Interviewer: The target is the head-to-tail adaptor from Caudoviricetes, and the binder is an 84-residue minibinder. These are the starting sequences.
Target: MTADTNWGVTVEEVSALAPHVSIGNGPAAPVDLVFGKKADRVITTDEVQGFIAEVAGRVALRLADLGRITDGARAGALAQAAHDATVNGAASYLVAAAHPAGAINNDGGYAALLWSRYESAVDLLGLTLDGWIAALPVTAPAPTGKVSGFFPAPLFPDGGRS
Starting binder: DADFLAFLLKVATLLQQGITNPKERDAILEQIRAMIKKYAKKSKKRKDKNESDYDFLEEISKKLDDEDVDFEEAIAMLQAALSN

The two are predicted to dock like this:
């Protein structure tokens, strides 16, 4: 699971956190009931996939240094946690989208709760990754006379290529 | 062990949610206790499991059974274990 695959998050996982929201591939359900009843907006699968991609990108930005972790157990654990955080964040978007005037009903509170869970998770994951990066061995930079760091260290040394 | 590290991260994120949402602390602690029991049961069936992982789960479980659980201290314990 990686940022390129939206941490492996599916529409099914996201919609499971918002079972009261109708998800469809067709046109929005009609709002036509005379007796003051109206249907909530029908959200399309493409829209939920857009929420997933947006939130997965936010997680990817916070975990941008994940590629520097060579320990497969650590990288895999963070990827799984990134998946779980993305589910919560995308579900928050889904709940908010289903009720654009959400300040009037309890779904605004639930969207805020899901977002709080997402933010708490991402903050913890980011701090965990930062700690692992800080503990990595410092590699001496190549003597180039320029500003040097881990990233300018020669992945392709000039004299070492065959 | 990727499964163990993922479990520790999940517990830590739940504890962080209890810091952010104090009204949910009791429900969060109950959820974490159930998760530890389930994980320990599954882990016990693996003959080659790491004994220090099991000892840590017992240690954190005792911390979470205190009358006044310190969520920040519990997160610090989890983060120290994650740094191993």
């Amino acid at each position: 699971m990686t940022a390129d695959t939206n941490w492996g998050v599916t529409v099914e996982e996201v919609s499971a956190l918002a079972p009261h929201v109708s998800i469809g591939n067709g046109p929005a359900a009609p709002v036509d009931l005379v007796f003051g009843k109206k249907a909530d907006r029908v959200i399309t699968t493409d829209e939920v996939q857009g929420f997933i991609a947006e939130v997965a990108g936010r997680v990817a930005l916070r975990l941008a240094d994940l590629g520097r972790i060579t320990d497969g157990a650590r990288a895999g654990a963070l990827a799984q946690a990134a998946h779980d955080a993305t589910v919560n964040g995308a579900a928050s978007y889904l709940v908010a989208a289903a009720h654009p005037a959400g300040a009037i009903n309890n779904d605004g509170g639930y969207a805020a709760l899901l977002w709080s869970r997402y933010e708490s998770a991402v903050d913890l994951l980011g701090l965990t990754l930062d700690g692992w990066i800080a503990a990595l061995p410092v590699t001496a930079p190549a003597p180039t006379g320029k500003v040097s760091g881990f990233f300018p260290a020669p992945l392709f040394p000039d004299g070492g290529r065959s | 062990d990727a499964d163990f590290l993922a479990f520790l991260l999940k517990v830590a994120t739940l504890l962080q949610q209890g810091i952010t949402n104090p009204k949910e602390r009791d429900a969060i602690l109950e959820q974490i206790r159930a998760m530890i029991k389930k994980y320990a049961k599954k882990s016990k069936k693996r003959k080659d499991k790491n004994e220090s992982d099991y000892d840590f789960l017992e240690e954190i479980s005792k911390k979470l059974d205190d009358e006044d659980v310190d969520f920040e201290e519990a997160i610090a314990m989890l983060q120290a274990a994650l740094s191993n």
What is this protein, and where does the binder sit?

Designer: Caudoviricetes are the tailed bacteriophages, and an adaptor of this kind helps join the phage's head to its tail. All the structures and binding outcomes we discuss are computed, not measured in an experiment.

The site is made of helices. One stretch of the target runs from Gly72 to Asp84 and is rich in alanine, with Arg74, Leu78 and Gln80 among the small residues. The other runs from Ser116 to Trp132 and offers Arg117, Ser120, Leu124 and Thr128. The binder's helix 1 lies across both. Its Ala2, Leu5, Ala6 and Leu9 face the alanine-rich stretch, while Ala12, Thr13, Gln16, Gln17 and Thr20 follow the second. Asn21 and Glu24 add polar contacts to target Ser116 and Arg117, and Gln79 and Leu82 on helix 4 reach target Leu124, Thr128 and Trp132.

Interviewer: The first round is Gln17Met. Could it weaken the interaction with the target?

Designer: Gln17 is on helix 1, against target Arg117. Yes, the mutation is predicted to weaken binding, so the parent sequence stays. Met17 still rests on Arg117, but the binder's Thr13 loses its contact with target Leu124. My inference is that an oily side chain suits a charged arginine less well than a polar one.

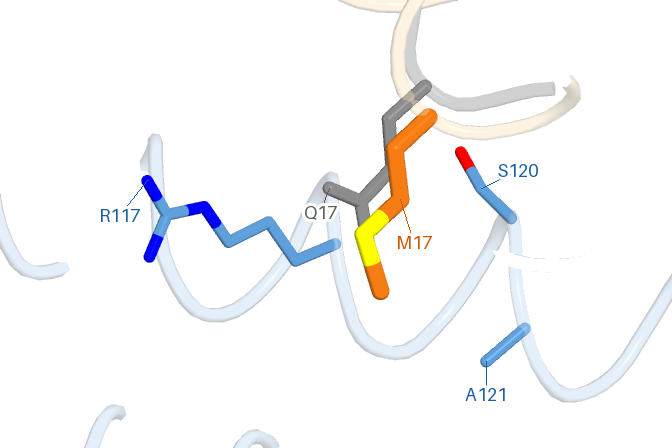
Gln17Met in close-up, with the old side chain in gray, the new one in orange and target Arg117, Ser120 and Ala121 in blue. Here and below, any dashes link polar atoms that lie close in one sampled model; the discussion ignores those that don't recur across predictions.

Interviewer: Next, Asn84Tyr. What's its effect on binding to the target?

Designer: Asn84 is the binder's final residue, in a loop, and only grazes target Arg74. The predicted effect is negative, and strongly so; the parent sequence is unchanged. Tyr84 grazes Arg74 just as Asn84 does, so the contacts don't explain the size of the drop.

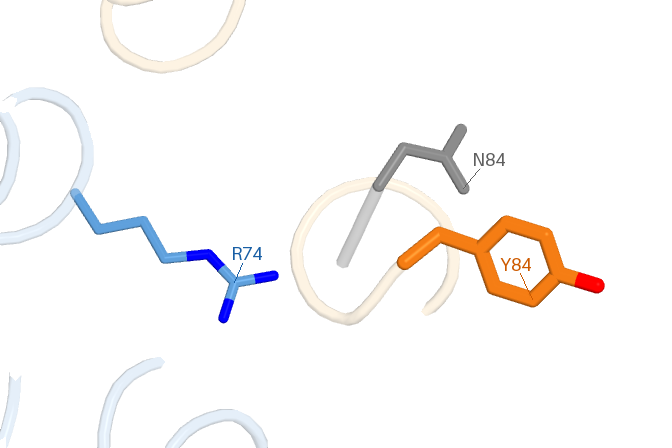
Asn84Tyr in close-up, near target Arg74.

Interviewer: Now a pair on helix 1, Ala6Gly with Leu9Met. How do you rate it as a modification to the binder's binding?

Designer: Ala6 sits on target Ala77. Leu9 covers more ground: Ala77, Leu78, Ala81 and Thr128. Most likely harmful, by a wide predicted margin, so neither mutation is kept. The model no longer places the binder reliably, which leaves no new contacts to read. Glycine makes a helix more flexible and removes a small greasy contact, which may contribute, but the round can't separate the two mutations.

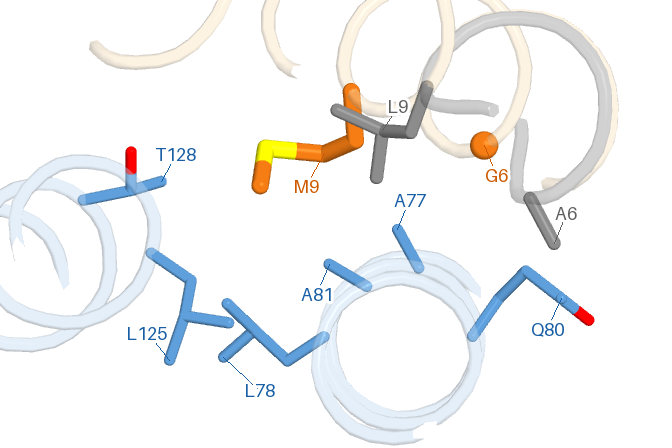
Ala6Gly and Leu9Met in close-up, around target Ala77, Leu78, Gln80, Ala81, Leu125 and Thr128.

Interviewer: Another pair: Ala12Leu and Gln79Met. Summarise the binding consequence for the target.

Designer: Ala12, on helix 1, and Gln79, on helix 4, both lie against target Leu124. Reduced binding is the prediction, and the parent sequence stands. Leu12 keeps Leu124, and the binder's Gln16 gains it, but Thr13 loses it and Met79 has only a slight touch on target Thr128. Perhaps the extra bulk crowds this spot, though neither mutation can be blamed alone.

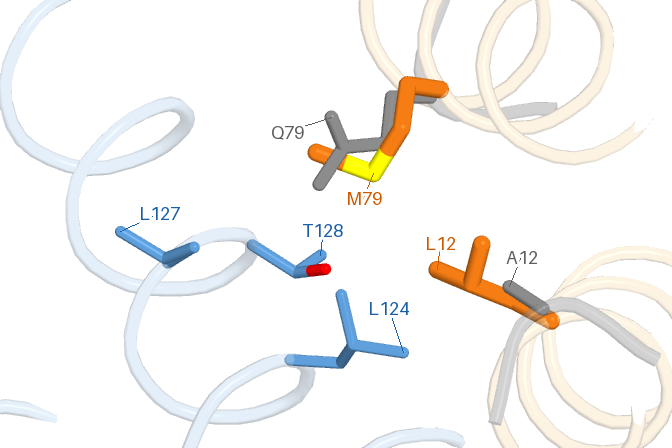
Ala12Leu and Gln79Met in close-up, around target Leu124, Leu127 and Thr128.

Interviewer: Met35Asp together with Asn84Gln. Choose one label: beneficial, detrimental or neutral.

Designer: Met35, on helix 2, has no steady contact with the target, and Asn84 merely grazes Arg74. Neutral, by the prediction, so the parent sequence carries on. Asp35 stays out of contact and Gln84 still grazes Arg74. With so little changed at the interface, a flat result is unsurprising.

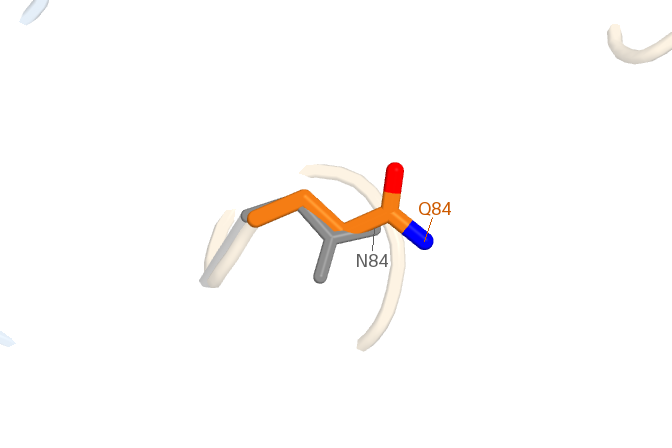
Asn84Gln in close-up, with no target residue near enough to be drawn.

Interviewer: Leu9Phe, this time alone. Is the target predicted to be held less tightly?

Designer: Leu9 touches target Ala77, Leu78, Ala81 and Thr128. Yes, less tightly, according to the model, so leucine stays. Phe9 reaches target Leu124 and Leu125 but gives up Leu78. Around it, Leu5 gains Ala77, while Ala6 loses Ala77, Thr13 loses Leu124 and Glu24 loses its salt bridge with Arg117. The larger aromatic ring probably fits only by disturbing its neighbours.

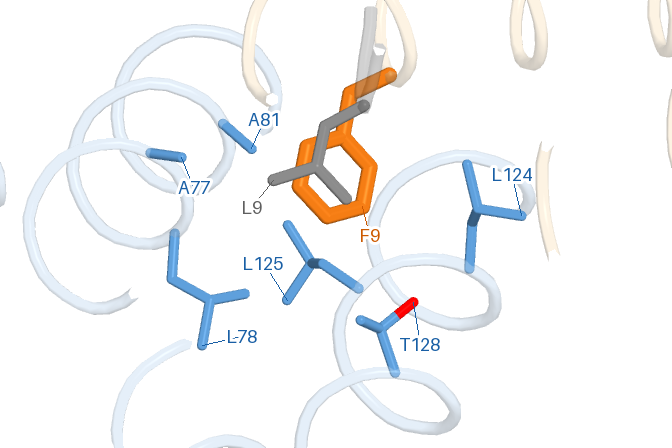
Leu9Phe in close-up, among target Ala77, Leu78, Ala81, Leu124, Leu125 and Thr128.

Interviewer: Ser83Ala. Could it weaken the interaction with the target?

Designer: Ser83, on helix 4, makes only marginal contact with target Arg74 and Trp132. Unlikely; predicted binding should stay similar, and the parent sequence is kept. Ala83 hydrogen-bonds to Arg74 through its backbone. That bond doesn't use the side chain, which may be why losing the serine hydroxyl costs little.

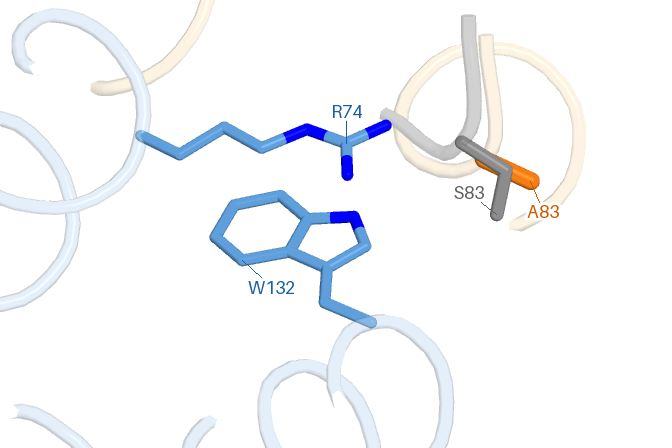
Ser83Ala in close-up, beside target Arg74 and Trp132.

Interviewer: Ala6Met with Ala12Arg. What's the effect on binding?

Designer: Ala6 sits on target Ala77 and Ala12 on target Leu124. Negative, and the predicted loss is large; both alanines remain. The model finds no dependable placement for this variant. A charged arginine facing a greasy leucine is a plausible problem, but Met6 came along with it, so the cause is unproven.

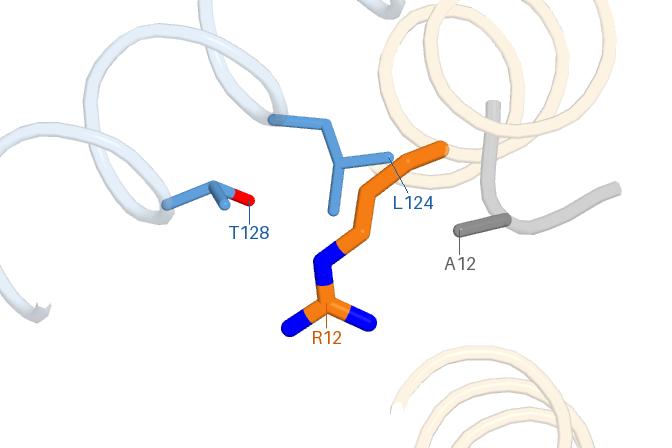
Ala12Arg in close-up, laid onto the earlier design's pose near target Leu124 and Thr128.

Interviewer: Ala6Ile. Rate it as a modification to the binder's binding.

Designer: Here too, Ala6 starts out on target Ala77. Neutral, most likely, in the model's estimate, so the parent sequence keeps its alanine. Ile6 holds Ala77 and adds target Gln80, while Thr13 loses Leu124. The extra greasy surface meets a polar glutamine, which may be why the added contact brings no predicted gain.

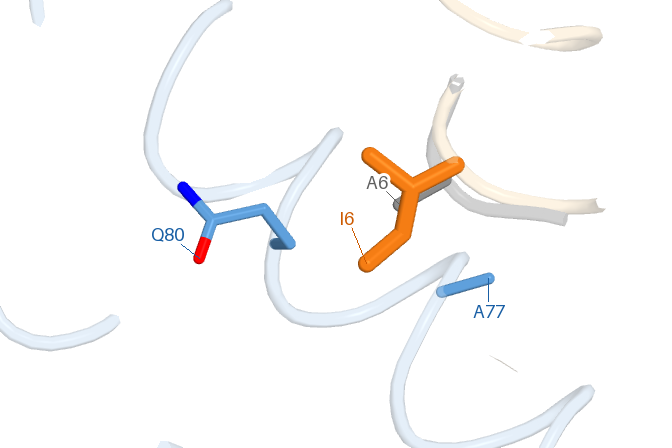
Ala6Ile in close-up, beside target Ala77 and Gln80.

Interviewer: Same position, Ala6Gln. Summarise the binding consequence.

Designer: The old residue is still Ala6 on target Ala77. Enhanced binding is predicted, a plain improvement, so Gln6 joins the parent sequence. It touches Ala77 and Gln80, the same pair Ile6 reaches. The likely difference is polarity: glutamine is long enough to get there and better matched to target Gln80.

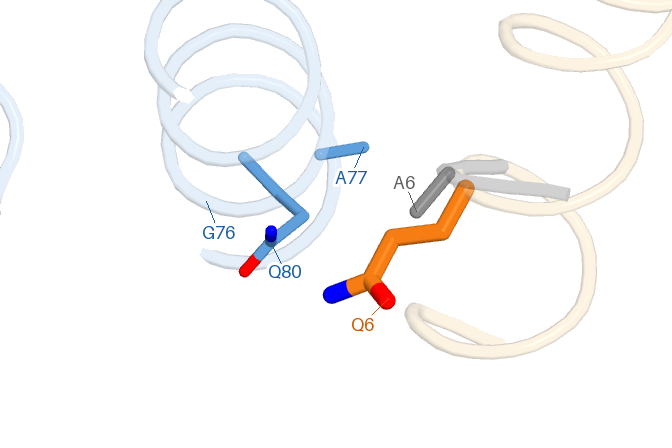
Ala6Gln in close-up, beside target Gly76, Ala77 and Gln80.

Interviewer: With Gln6 in place, Leu29Val. Beneficial, detrimental or neutral?

Designer: Leu29, on helix 2, has no steady contact with the target. Neutral, as predicted binding goes, and the parent sequence stays. Val29 doesn't touch the target either. It is a small change between two greasy residues, away from the interface.

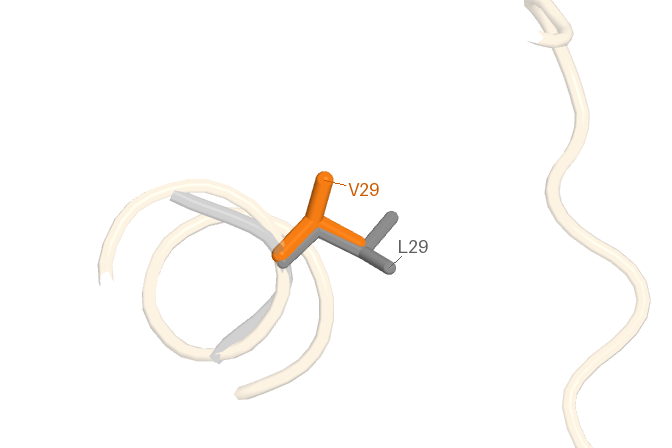
Leu29Val in close-up, with no target residue near enough to be drawn.

Interviewer: Leu82Trp and Ser83Gln, together. Does the model expect a looser hold on the target?

Designer: Leu82 rests on target Trp132 and hydrogen-bonds to it through its backbone. In this parent sequence, Ser83's backbone bonds to target Arg74. Yes, a looser one is predicted, so both residues stay. Trp82 touches Thr128 and Trp132, but its backbone bond moves to Arg74, which Gln83's backbone also holds. Leu5 gains Ala77, while Leu9 loses Thr128. Tryptophan's bulk may be disturbing the fit, though the pair isn't separated.

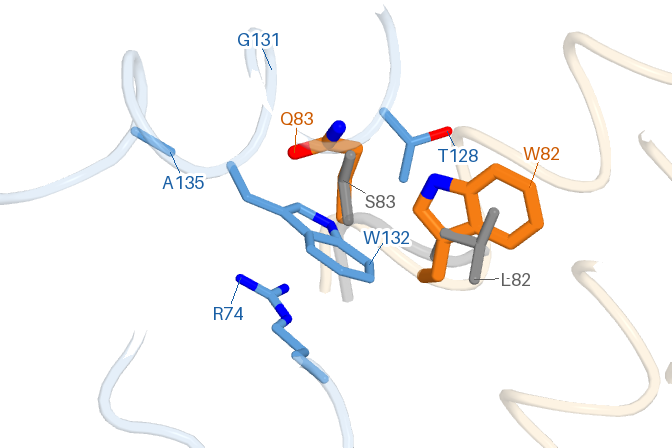
Leu82Trp and Ser83Gln in close-up, around target Arg74, Thr128, Gly131, Trp132 and Ala135.

Interviewer: Asp1Gln, at the very start of the chain. Could it weaken the interaction?

Designer: Asp1 has only a faint contact with target Ala73. Yes, it is predicted to weaken binding, and severely, so Asp1 stays. The binder's position becomes uncertain in the model. The mutation removes a negative charge, but such a faint contact doesn't explain so large a loss.

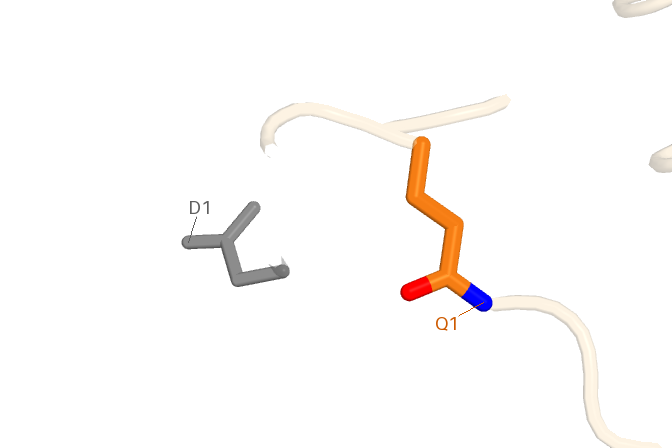
Asp1Gln in close-up, laid onto the earlier design's pose, with no target residue near enough to be drawn.

Interviewer: Thr13Val with Leu82Arg. The effect on binding?

Designer: Thr13 touches target Ala121 and Leu124; Leu82 has its packing and backbone bond at Trp132. Negative, with a large predicted loss, so the parent sequence holds. Again the model can't settle on a pose. Arg82 puts a charge where a greasy side chain was, a reasonable suspect, but Thr13Val may share the blame.

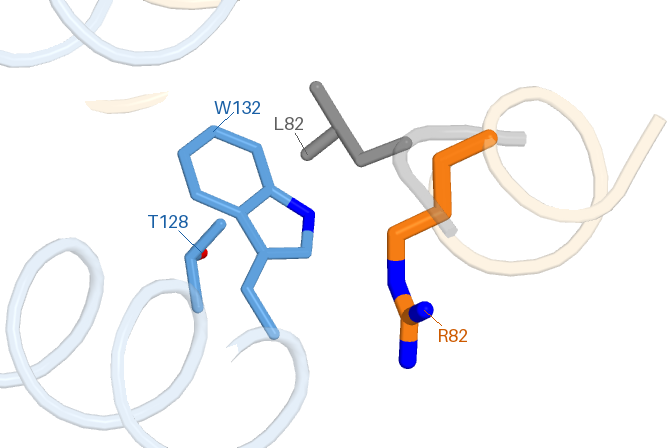
Leu82Arg in close-up, laid onto the earlier design's pose near target Thr128 and Trp132.

Interviewer: Gln6Ala with Glu24Leu. How do you rate that?

Designer: Gln6 touches target Ala77 and Gln80, and Glu24 forms a salt bridge with target Arg117. Harmful, most likely, and by a wide predicted margin; neither is adopted. Ala6 keeps Ala77 but loses Gln80, and Leu24 only grazes target Leu113. Undoing Gln6 should cost something, given the earlier gain. Losing the charge pair probably adds to it, but Glu24Leu is never seen alone.

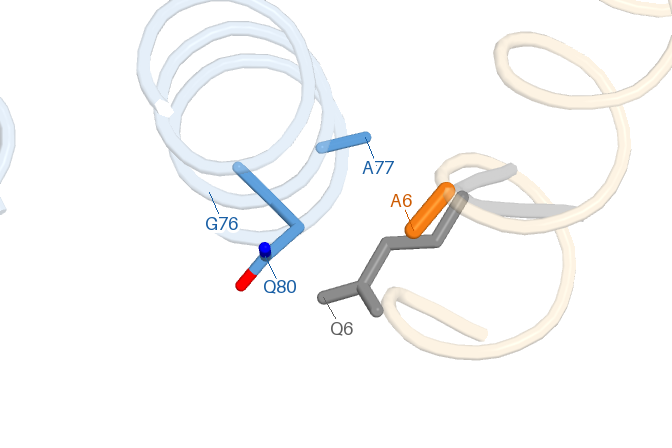
Gln6Ala in close-up, beside target Gly76, Ala77 and Gln80.

Interviewer: Ala2Glu with Ala40Lys. Summarise the binding consequence.

Designer: Ala2 sits on target Ala73, near the start of helix 1. Ala40, on helix 2, has no steady target contact. Enhanced binding is predicted, another plain step up, so both mutations enter the parent sequence. Glu2 covers Ala73, Gly76 and Ala77, while Lys40 remains out of contact. The longer side chain at position 2 is the likelier source of the gain, but the two aren't tested apart.

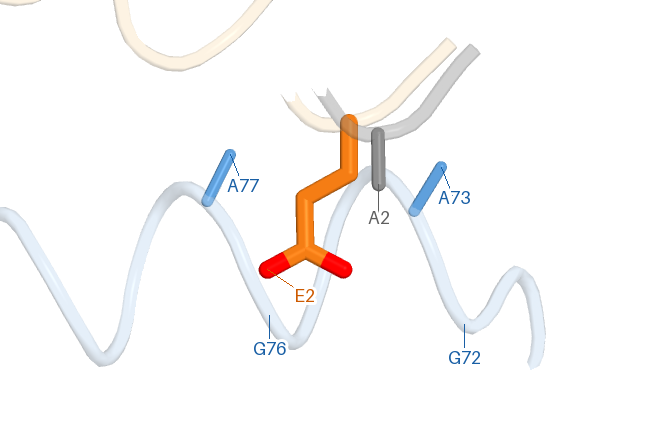
Ala2Glu in close-up, over target Gly72, Ala73, Gly76 and Ala77.

Interviewer: Phe4Met and Gln17Asp. Choose a label: beneficial, detrimental or neutral.

Designer: Phe4, on helix 1, has no steady target contact, while Gln17 lies against target Arg117. Detrimental, with a large predicted loss, so the parent sequence is unchanged. No reliable pose emerges, so the contacts can't say why, and this round alone can't tell which mutation matters.

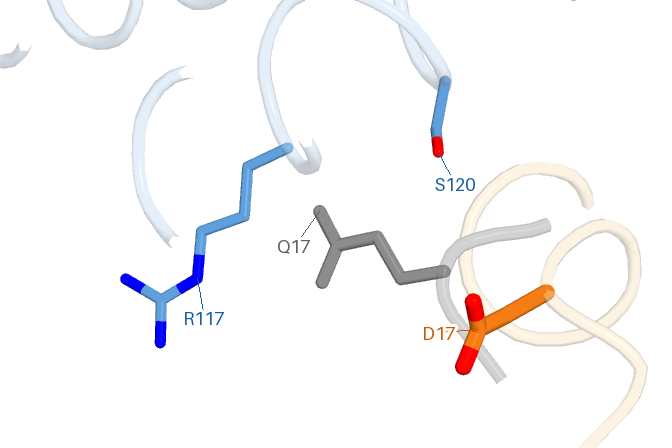
Gln17Asp in close-up, laid onto the earlier design's pose near target Arg117 and Ser120.

Interviewer: Gln17Asp again, now with Asn84Gln. Is the predicted grip on the target any weaker?

Designer: Gln17 lies against target Arg117, and Asn84 grazes target Arg74. No, the model puts it at about equal strength, so the parent sequence stays as it is. Asp17 hydrogen-bonds to target Ser116 and forms a salt bridge with Arg117, and Gln84's backbone bonds to Arg74. Why these bonds bring no gain isn't clear from the contacts. The result does shift suspicion for the previous round toward Phe4Met, or toward the combination.

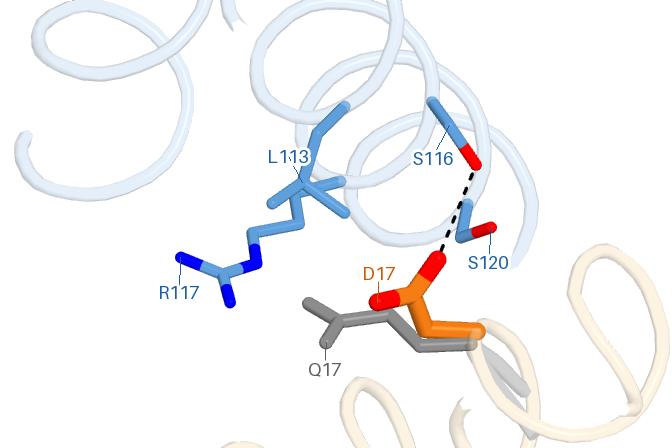
Gln17Asp in close-up, among target Leu113, Ser116, Arg117 and Ser120.

Interviewer: So which design comes out on top?

Designer: The parent sequence carrying Ala2Glu, Ala6Gln and Ala40Lys. Its predicted binding is far better than the starting design's, and its modelled interface is confident. Whether it binds in reality is unknown.
Best design: DEDFLQFLLKVATLLQQGITNPKERDAILEQIRAMIKKYKKKSKKRKDKNESDYDFLEEISKKLDDEDVDFEEAIAMLQAALSN

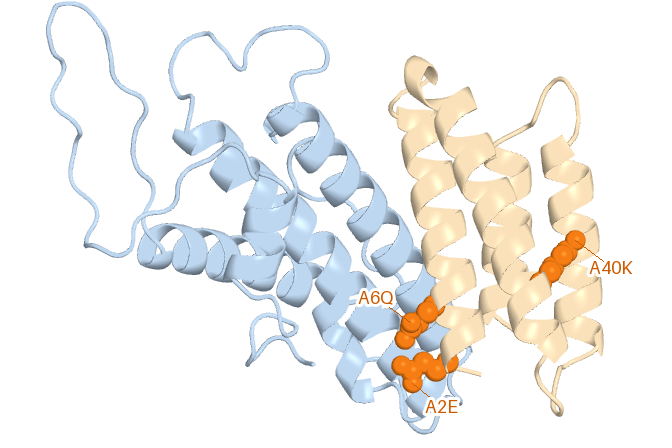
The whole final complex, with the target in pale blue, the binder in pale orange and the side chains changed from the start as orange spheres.

Interviewer: What does this target want from a binder?

Designer: The predictions favor a first helix that changes character along its length. At positions 2 and 6, over the target's alanines, they favor longer polar side chains. Gln6 beats both alanine and isoleucine, while Glu2 looks good but arrives with Lys40. Position 9 wants leucine: phenylalanine does worse alone, and methionine fails alongside Ala6Gly.

Around target Leu124, keep Ala12 and Thr13. Leucine or arginine at 12 and valine at 13 all appear in losing pairs, so the warning is real but shared. Near target Arg117, position 17 accepts glutamine or aspartate, and methionine does worse. Glu24 is worth keeping, with some doubt: its salt bridge is in the starting model but not among the final design's contacts. Thr20 and Asn21, which hydrogen-bond to target Ser120 and Ser116, are never varied.

On helix 4, Leu82 suits the patch by target Thr128 and Trp132; tryptophan and arginine there both belong to losing pairs. At the chain ends, keep Asp1 and avoid tyrosine at 84, where glutamine is tolerated. Those end effects are large and unexplained, a reminder that a faint contact doesn't make a position free to change.